# Nanobody design against the sulfur reduction protein DsrE

Target, DsrE from Pseudomonadota (possibly a single domain): MAKILISAKHGTDNPTLATLPYIAAKTAKEQGHDPVIFLWDEATALARPGAADCIQGVNIKPLKEVLAAVIAQQIPVWVCKGCALARGVDPDNMIPNAEIKEMGDFIQALAECDKNVEY

Starting nanobody (VHH): EVQLVESGGGVVQPGRSLRLSCAASGFTISSYPMHWVRQAPGKGLEWIGNINKRGYAFYNPSLKSLVTISRDDSTNTLYLQMNSLRAEDTAIYYCARENDSLRWGGLGHGFSWGKGTLVTVSS

A model of the two together, with the target as the first chain:
């Protein structure tokens, strides 16, 4: 079992890269690991309910399907505060398992994790 | 002190409906995302769904057509409506508060839990 920190940076700007962090998290959880997804930049917009519904990457499952699995498996989704507020994300109306986090929280998570990957 | 007390469990026949309640004290229920989770005998925890601070509900896709989660802010109470109950729905049902500081790990980290209420679906 490994603590795996997965940074996600893309949303509608790159639908395939927007989807891969959630596939990685779902797969890590199914293999008995302990993933956390950390959303940055354009990815923070996906914390709004419904924002992921139209995101379709190339030859990859629709993001809404993968996201539903991530939620059902209770994988934490940590959301950069500055990035999210800049994009109109309401901290009180986010997808399940989502929590606003700050840079200090990210650095703590990075110091604690066993493996780190960025998308 | 945060307390969550589930009620409404009991023995029910297959095909029937049942509504569970979770009375919250020590906090305002609309200030936190609230979850329902169940554990069948000898099984792990299964997430049923949640309701966020704004009252928007989300469901486990496998249960979506069978359950409804609601919240009454005036009574500080969370509800789980279950329809068309089956023997496989026999479980202990827990309500849980999603705390402001989620941690590594799944359910059990960053959550405050009730004691649960037993639902037995049996003819």
């Amino acid at each position: 079992m490994a603590k795996i920190l997965i940074s996600a940076k893309h949303g509608t700007d790159n639908p395939t890269l927007a989807t891969l962090p959630y596939i990685a998290a779902k797969t890590a959880k199914e293999q008995g690991h302990d993933p956390v997804i950390f959303l940055w930049d354009e990815a923070t917009a996906l914390a709004r309910p419904g924002a992921a519904d139209c995101i379709q990457g190339v030859n990859i499952k629709p993001l809404k399907e993968v996201l539903a699995a991530v939620i059902a498996q209770q994988i934490p989704v940590w959301v950069c505060k500055g990035c999210a507020l800049a994009r109109g994300v309401d901290p009180d109306n986010m997808i399940p398992n989502a929590e606003i986090k700050e840079m200090g929280d990210f650095i703590q998570a990075l110091a604690e994790c066993d493996k780190n990957v960025e998308y | 002190e945060v307390q969550l007390v589930e009620s409404g469990g009991g023995v029910v026949q297959p095909g029937r409906s049942l509504r569970l309640s979770c009375a919250a004290s020590g906090f305002t229920i609309s200030s936190y995302p609230m979850h329902w989770v169940r554990q069948a005998p000898g099984k792990g925890l299964e997430w049923i769904g949640n309701i966020n601070k704004r009252g928007y509900a989300f469901y486990n896709p496998s249960l979506k057509s069978l359950v409804t989660i609601s919240r009454d802010d005036s009574t500080n109470t969370l509800y789980l409506q279950m329809n068309s109950l089956r023997a496989e729905d026999t479980a202990i049902y827990y309500c849980a508060r999603e705390n402001d500081s989620l941690r590594w790990g799944g359910l059990g980290h960053g959550f405050s839990w009730g004691k649960g209420t037993l639902v037995t679906v049996s003819s």

Every structure and binding outcome here is a computed prediction, and none is measured in an assay. Numbering runs sequentially along each chain rather than following an antibody scheme.

In the starting model, the binder's CDR2 lies against a target loop running from D90 to P96, which offers acidic, polar and nonpolar side chains. CDR3 reaches the target strands around K3, V36 and E99. Binder framework residue W47 rests on target I71, A72 and Q74, at the end of a helix. The starting design is the first running best.

## Trial 1: G105->L

The predicted binding call for G105->L is a loss. Binder G105, in CDR3, makes a backbone hydrogen bond to target D34. The leucine variant has no reliable pose, so its contacts are unknown. Glycine may supply a backbone shape or close fit that leucine cannot, and it stays.

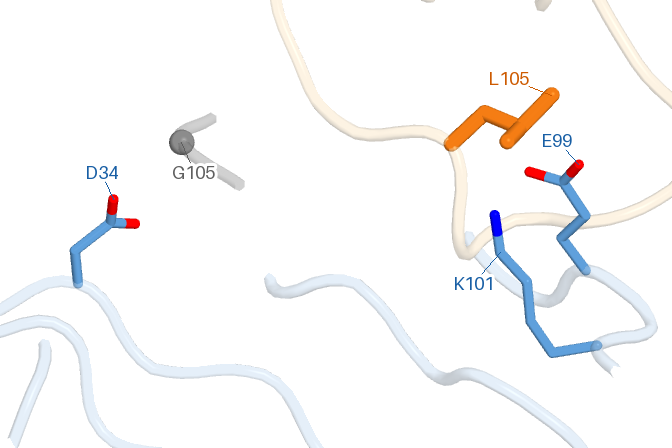
G105->L overlaid on the earlier pose, with the old side chain gray, the new one orange, and target D34, E99 and K101 blue. Each close-up shows one of several predicted models, with close polar atoms joined by dashes; the text counts only contacts that most of the models share.

## Trial 2: W104->R

W104->R is predicted to be unfavorable for binding. Binder W104, in CDR3, nestles among target K3, I4, L5, D34, P35, V36 and C113. With arginine, the binder cannot be placed with confidence. A flexible, charged chain is probably a poor substitute for a broad ring on this largely nonpolar patch. W104 is kept.

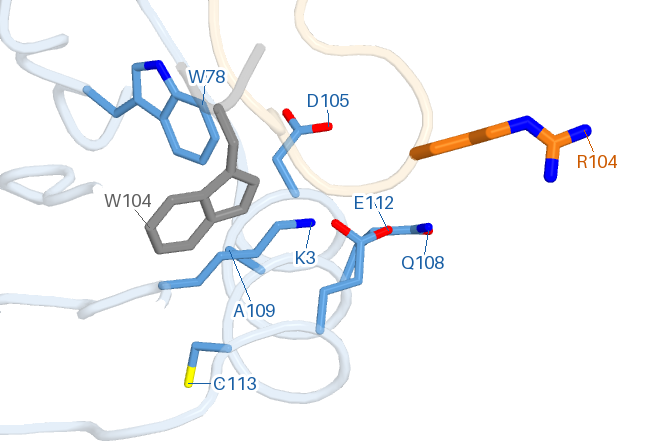
W104->R overlaid on the earlier pose, near target K3, W78, A109 and E112.

## Trial 3: W104->Y

The computed affinity of the W104->Y variant comes out behind the running best. Tyrosine keeps an aromatic ring where tryptophan meets the target strands, yet the pose becomes uncertain. Aromatic character alone seems insufficient, and the size or shape of the indole may matter. The change is dropped.

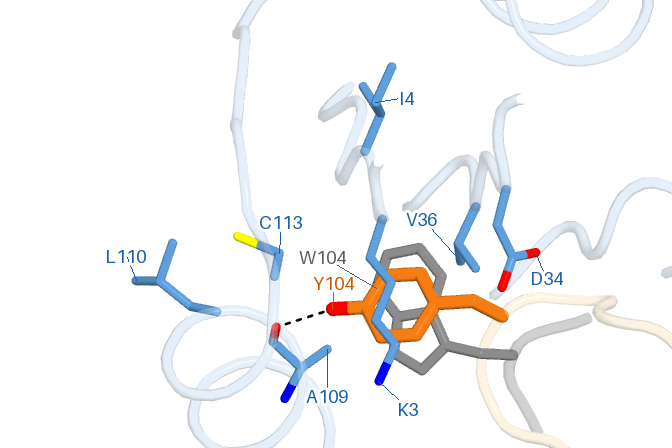
W104->Y with target K3, I4, D34, V36 and C113.

## Trial 4: N50->F

In the N50->F variant, the binder's modelled hold on the target is essentially unchanged. This CDR2 position leans on target P96 as either asparagine or phenylalanine, and binder W104 picks up a contact with target A109. The larger ring finds no new partner, which may explain the tie. N50 stays.

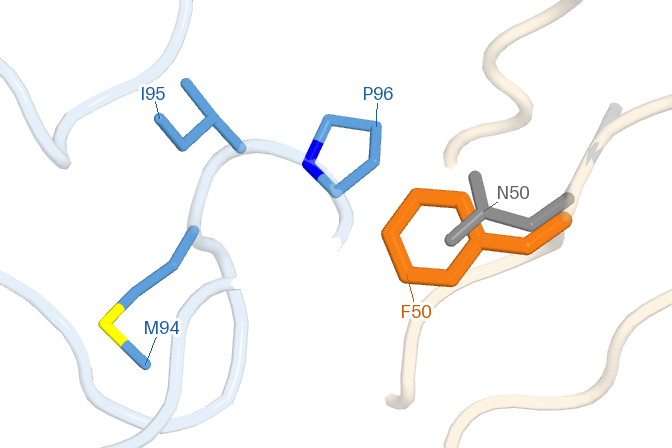
N50->F beside target M94, I95 and P96.

## Trial 5: Y56->F

With Y56->F, predicted affinity is roughly maintained. Binder Y56, in CDR2, only grazes target N93, whereas phenylalanine settles against target P96 and the pose shifts. Binder R54 gains a hydrogen bond to the target A98 backbone, and binder W104 reaches target A109. Binder F58 trades target P96 for I71, while binder W47 leaves target Q74. Gains and losses appear to cancel, and Y56 is kept.

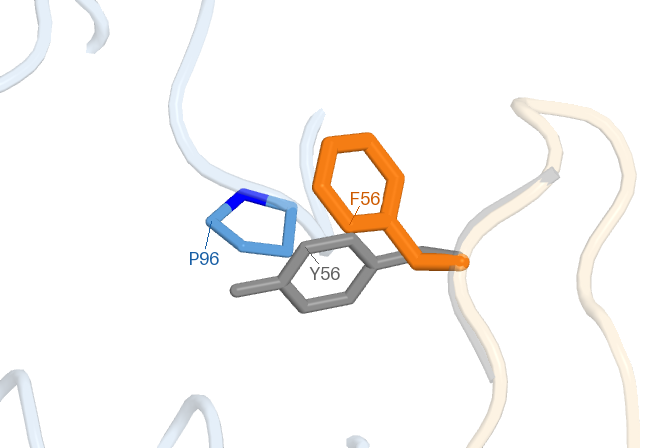
Y56->F beside target P96, with the old binder overlaid on the new pose.

## Trial 6: K53->W

With K53->W in place, predicted binding is far weaker than for the running best. Binder K53, in CDR2, lies against target D92 and forms a salt bridge with it. The variant yields no dependable pose. Losing the positive charge beside an acidic loop is a plausible cause, though tryptophan's bulk could also contribute. K53 stays.

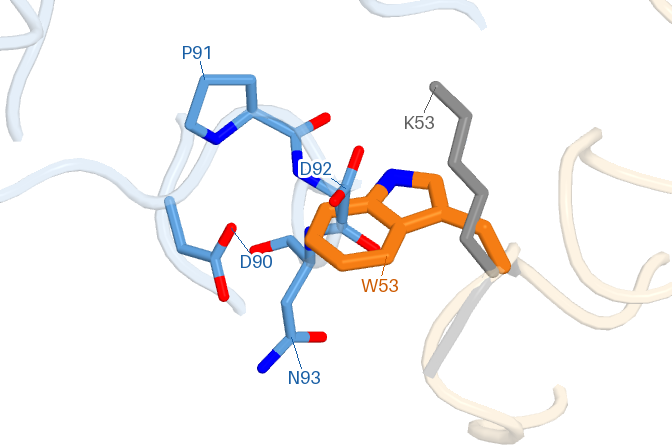
K53->W overlaid on the earlier pose, near target D90, P91, D92 and N93.

## Trial 7: G105->W

The computed binding call for G105->W is a loss. The largest side chain replaces the glycine whose backbone bonds to target D34, and the binder's placement becomes unclear. As with leucine, the loop may lack the room or backbone freedom to take a side chain here. The change is dropped.

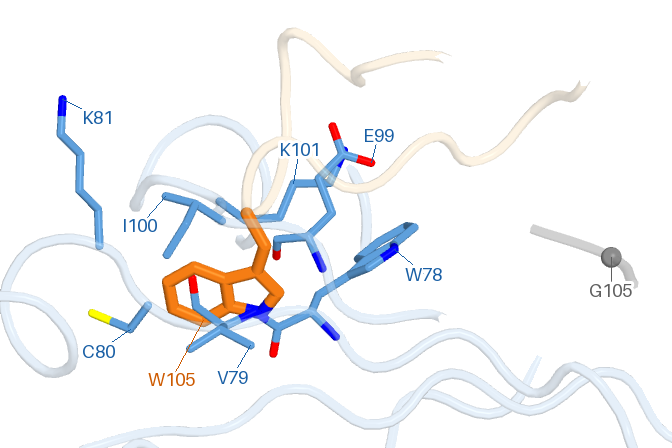
G105->W overlaid on the earlier pose, near target W78, E99 and K101.

## Trial 8: N99->Y

N99->Y is modelled as unfavorable for binding. Binder N99, in CDR3, has no consistent contact with the target, and the variant has no trustworthy pose, so contacts do not explain the result. An effect on the shape of CDR3 is possible. N99 is kept.

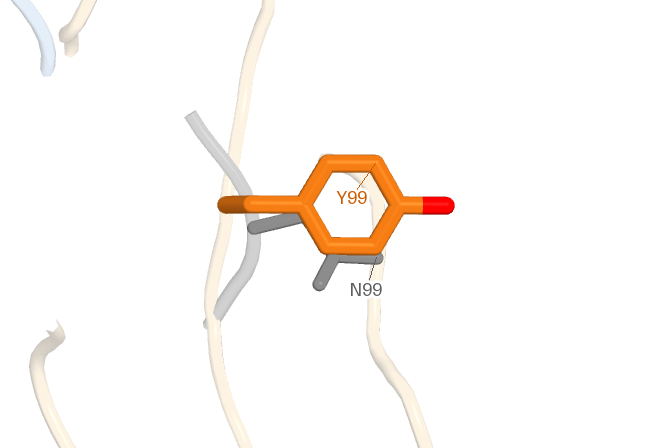
N99->Y overlaid on the earlier pose, with no target residue close enough to draw.

## Trial 9: W104->D

The predicted affinity of the W104->D variant comes out far behind the running best. Tryptophan's packing around target I4, L5 and V36 gives way to an unresolved pose. Aspartate offers little nonpolar surface, is costly to bury, and may be repelled by target D34. That could explain why it fares worse than arginine or tyrosine. W104 stays.

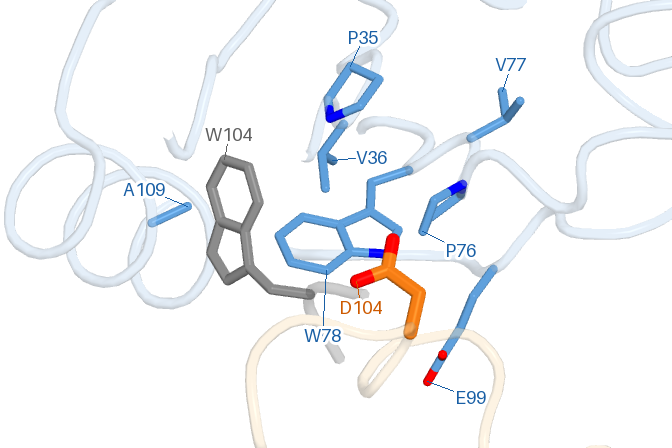
W104->D overlaid on the earlier pose, near target V36, P76, W78 and E99.

## Trial 10: N52->G

In the N52->G variant, the binder's predicted hold is weaker. Binder N52, in CDR2, hydrogen bonds to target N93, while the glycine variant cannot be positioned reliably. Removing the amide probably costs that bond and may also loosen the loop. N52 is kept.

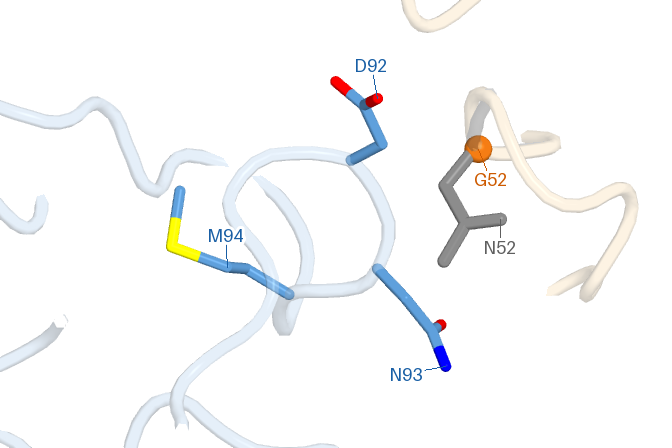
N52->G overlaid on the earlier pose, near target D92, N93 and M94.

## Trial 11: G105->H

With G105->H, computed affinity worsens sharply. The pose is too uncertain to tell whether the backbone bond to target D34 survives. Leucine, tryptophan and histidine differ in chemistry and all lose ground, which suggests a need for glycine's small size or flexibility. Contacts do not explain why histidine costs most. G105 stays.

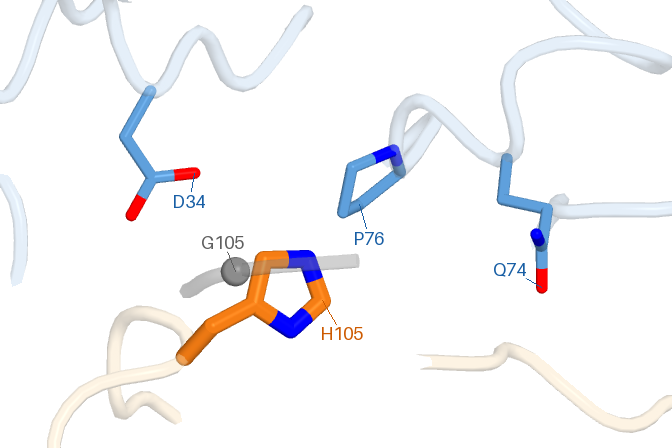
G105->H with target D34, Q74 and P76.

## Trial 12: F58->Y

With F58->Y in place, predicted binding is far stronger than for the running best. Binder F58, in CDR2, sits against target P49, I95 and P96. Tyrosine gives up the I95 contact, keeps both prolines, and adds a hydrogen bond to target N93. Elsewhere, binder W104 gains packing against target A109 and a hydrogen bond to target E112.

The hydroxyl seems to suit a spot where nonpolar surface borders a polar side chain. The A109 contact also appears in the even outcomes of trials 4 and 5, so the new hydrogen bonds are the likelier source of the gain. This variant becomes the running best.

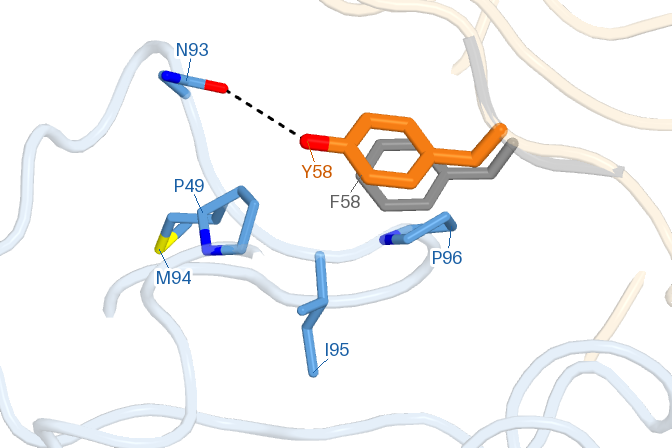
F58->Y with target P49, N93, I95 and P96.

## Trial 13: W104->Q

The predicted binding call for W104->Q is a large loss. In the running best, binder W104 combines packing across the target strands, A109 and C113 with its bond to target E112. The glutamine variant has no credible pose. Glutamine can also donate a hydrogen bond, so the missing ring surface is probably the main problem. The design keeps W104, along with Y58.

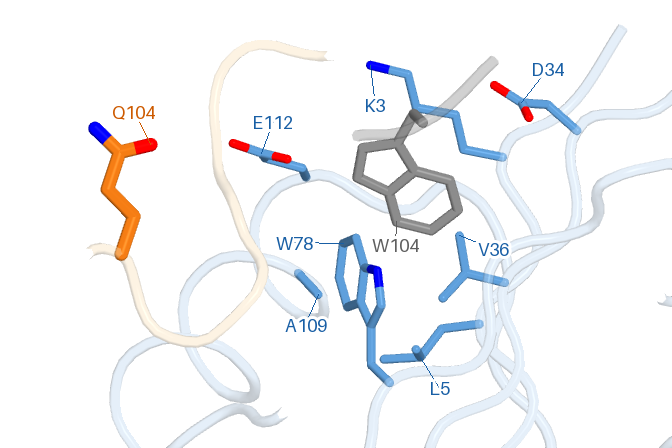
W104->Q overlaid on the earlier pose, near target K3, L5, V36, A109 and E112.

## Trial 14: R103->G

R103->G is computed to be unfavorable for binding. This CDR3 position only brushes target P76 and W78, both before and after, so contacts leave the loss unexplained. Glycine might make the loop too mobile, or the positive charge might help at a distance. R103 stays.

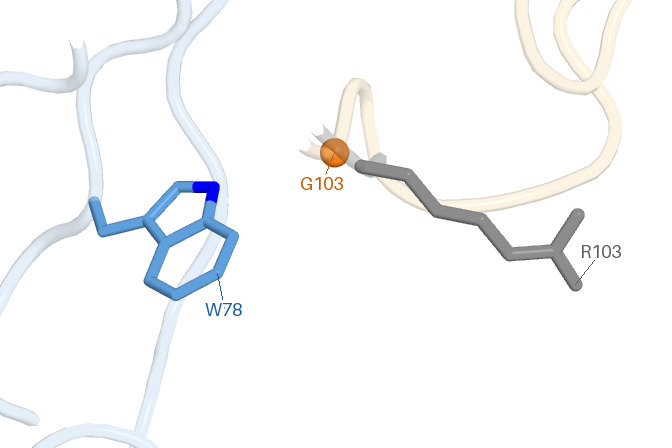
R103->G beside target W78.

## Trial 15: P33->R

The predicted affinity of the P33->R variant comes out far ahead of the running best. Binder P33, in CDR1, makes no lasting target contact, whereas arginine hydrogen bonds to the backbone of target A98. Its long side chain plausibly spans a gap that proline cannot.

Other contacts appear with it. Binder N52 bonds to the target D92 backbone, binder N60 meets target A72, and binder R103 forms a salt bridge with target E99. The gain may therefore reflect better seating across the interface as well as the direct bond. The change is carried forward.

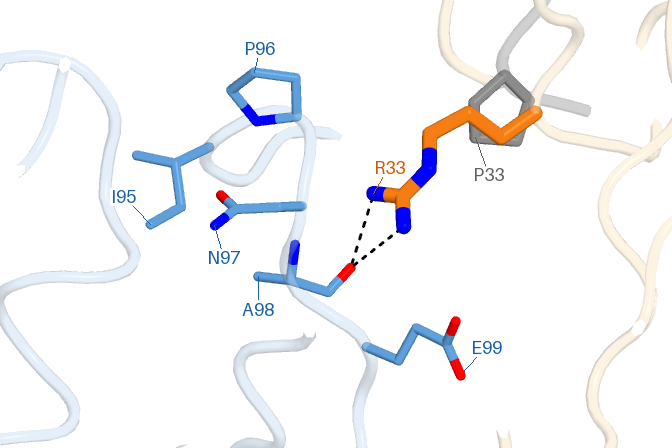
P33->R with target I95, P96, N97, A98 and E99.

## The resulting design

The overall best carries F58->Y and P33->R: EVQLVESGGGVVQPGRSLRLSCAASGFTISSYRMHWVRQAPGKGLEWIGNINKRGYAYYNPSLKSLVTISRDDSTNTLYLQMNSLRAEDTAIYYCARENDSLRWGGLGHGFSWGKGTLVTVSS

It is predicted to bind far better than the starting design, and its interface is modelled with confidence.

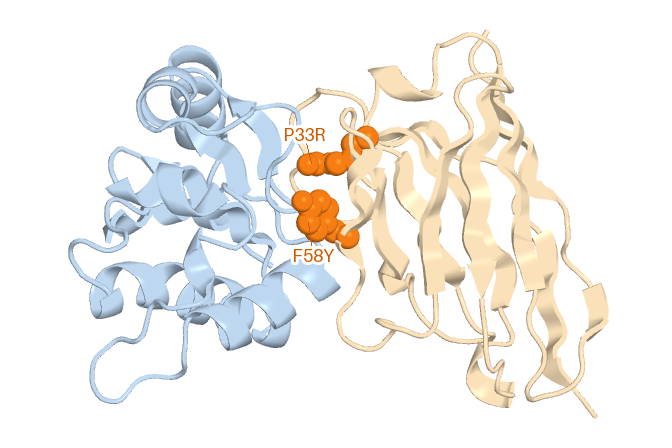
The whole final complex, with the target pale blue, the binder pale orange, and the side chains from P33->R and F58->Y as orange spheres.

## What this target wants from a binder

In CDR3, the predictions favor tryptophan at binder position 104, covering the patch around target L5, V36 and A109 and bonding to target E112. They favor glycine at 105, with its backbone against target D34, and arginine at 103, which ends up paired with target E99.

Along the target stretch from D90 to A98, they favor positive charges and hydrogen bond donors. Binder K53 pairs with target D92, binder N52 bonds to target N93, and binder R33 reaches the target A98 backbone. Tyrosine at binder position 58 offers a ring for target P49 and P96 and a hydroxyl for target N93. Binder R54 and W47 also sit in the interface, though no trial tests them. Phenylalanine at binder position 50 or 56 is tolerated without predicted benefit.

The predictions argue against smaller or charged replacements for binder W104, bulky side chains at 105, tryptophan in place of K53, and glycine at 52 or 103. They also disfavor tyrosine at binder position 99, even though the original asparagine has no steady partner on the target.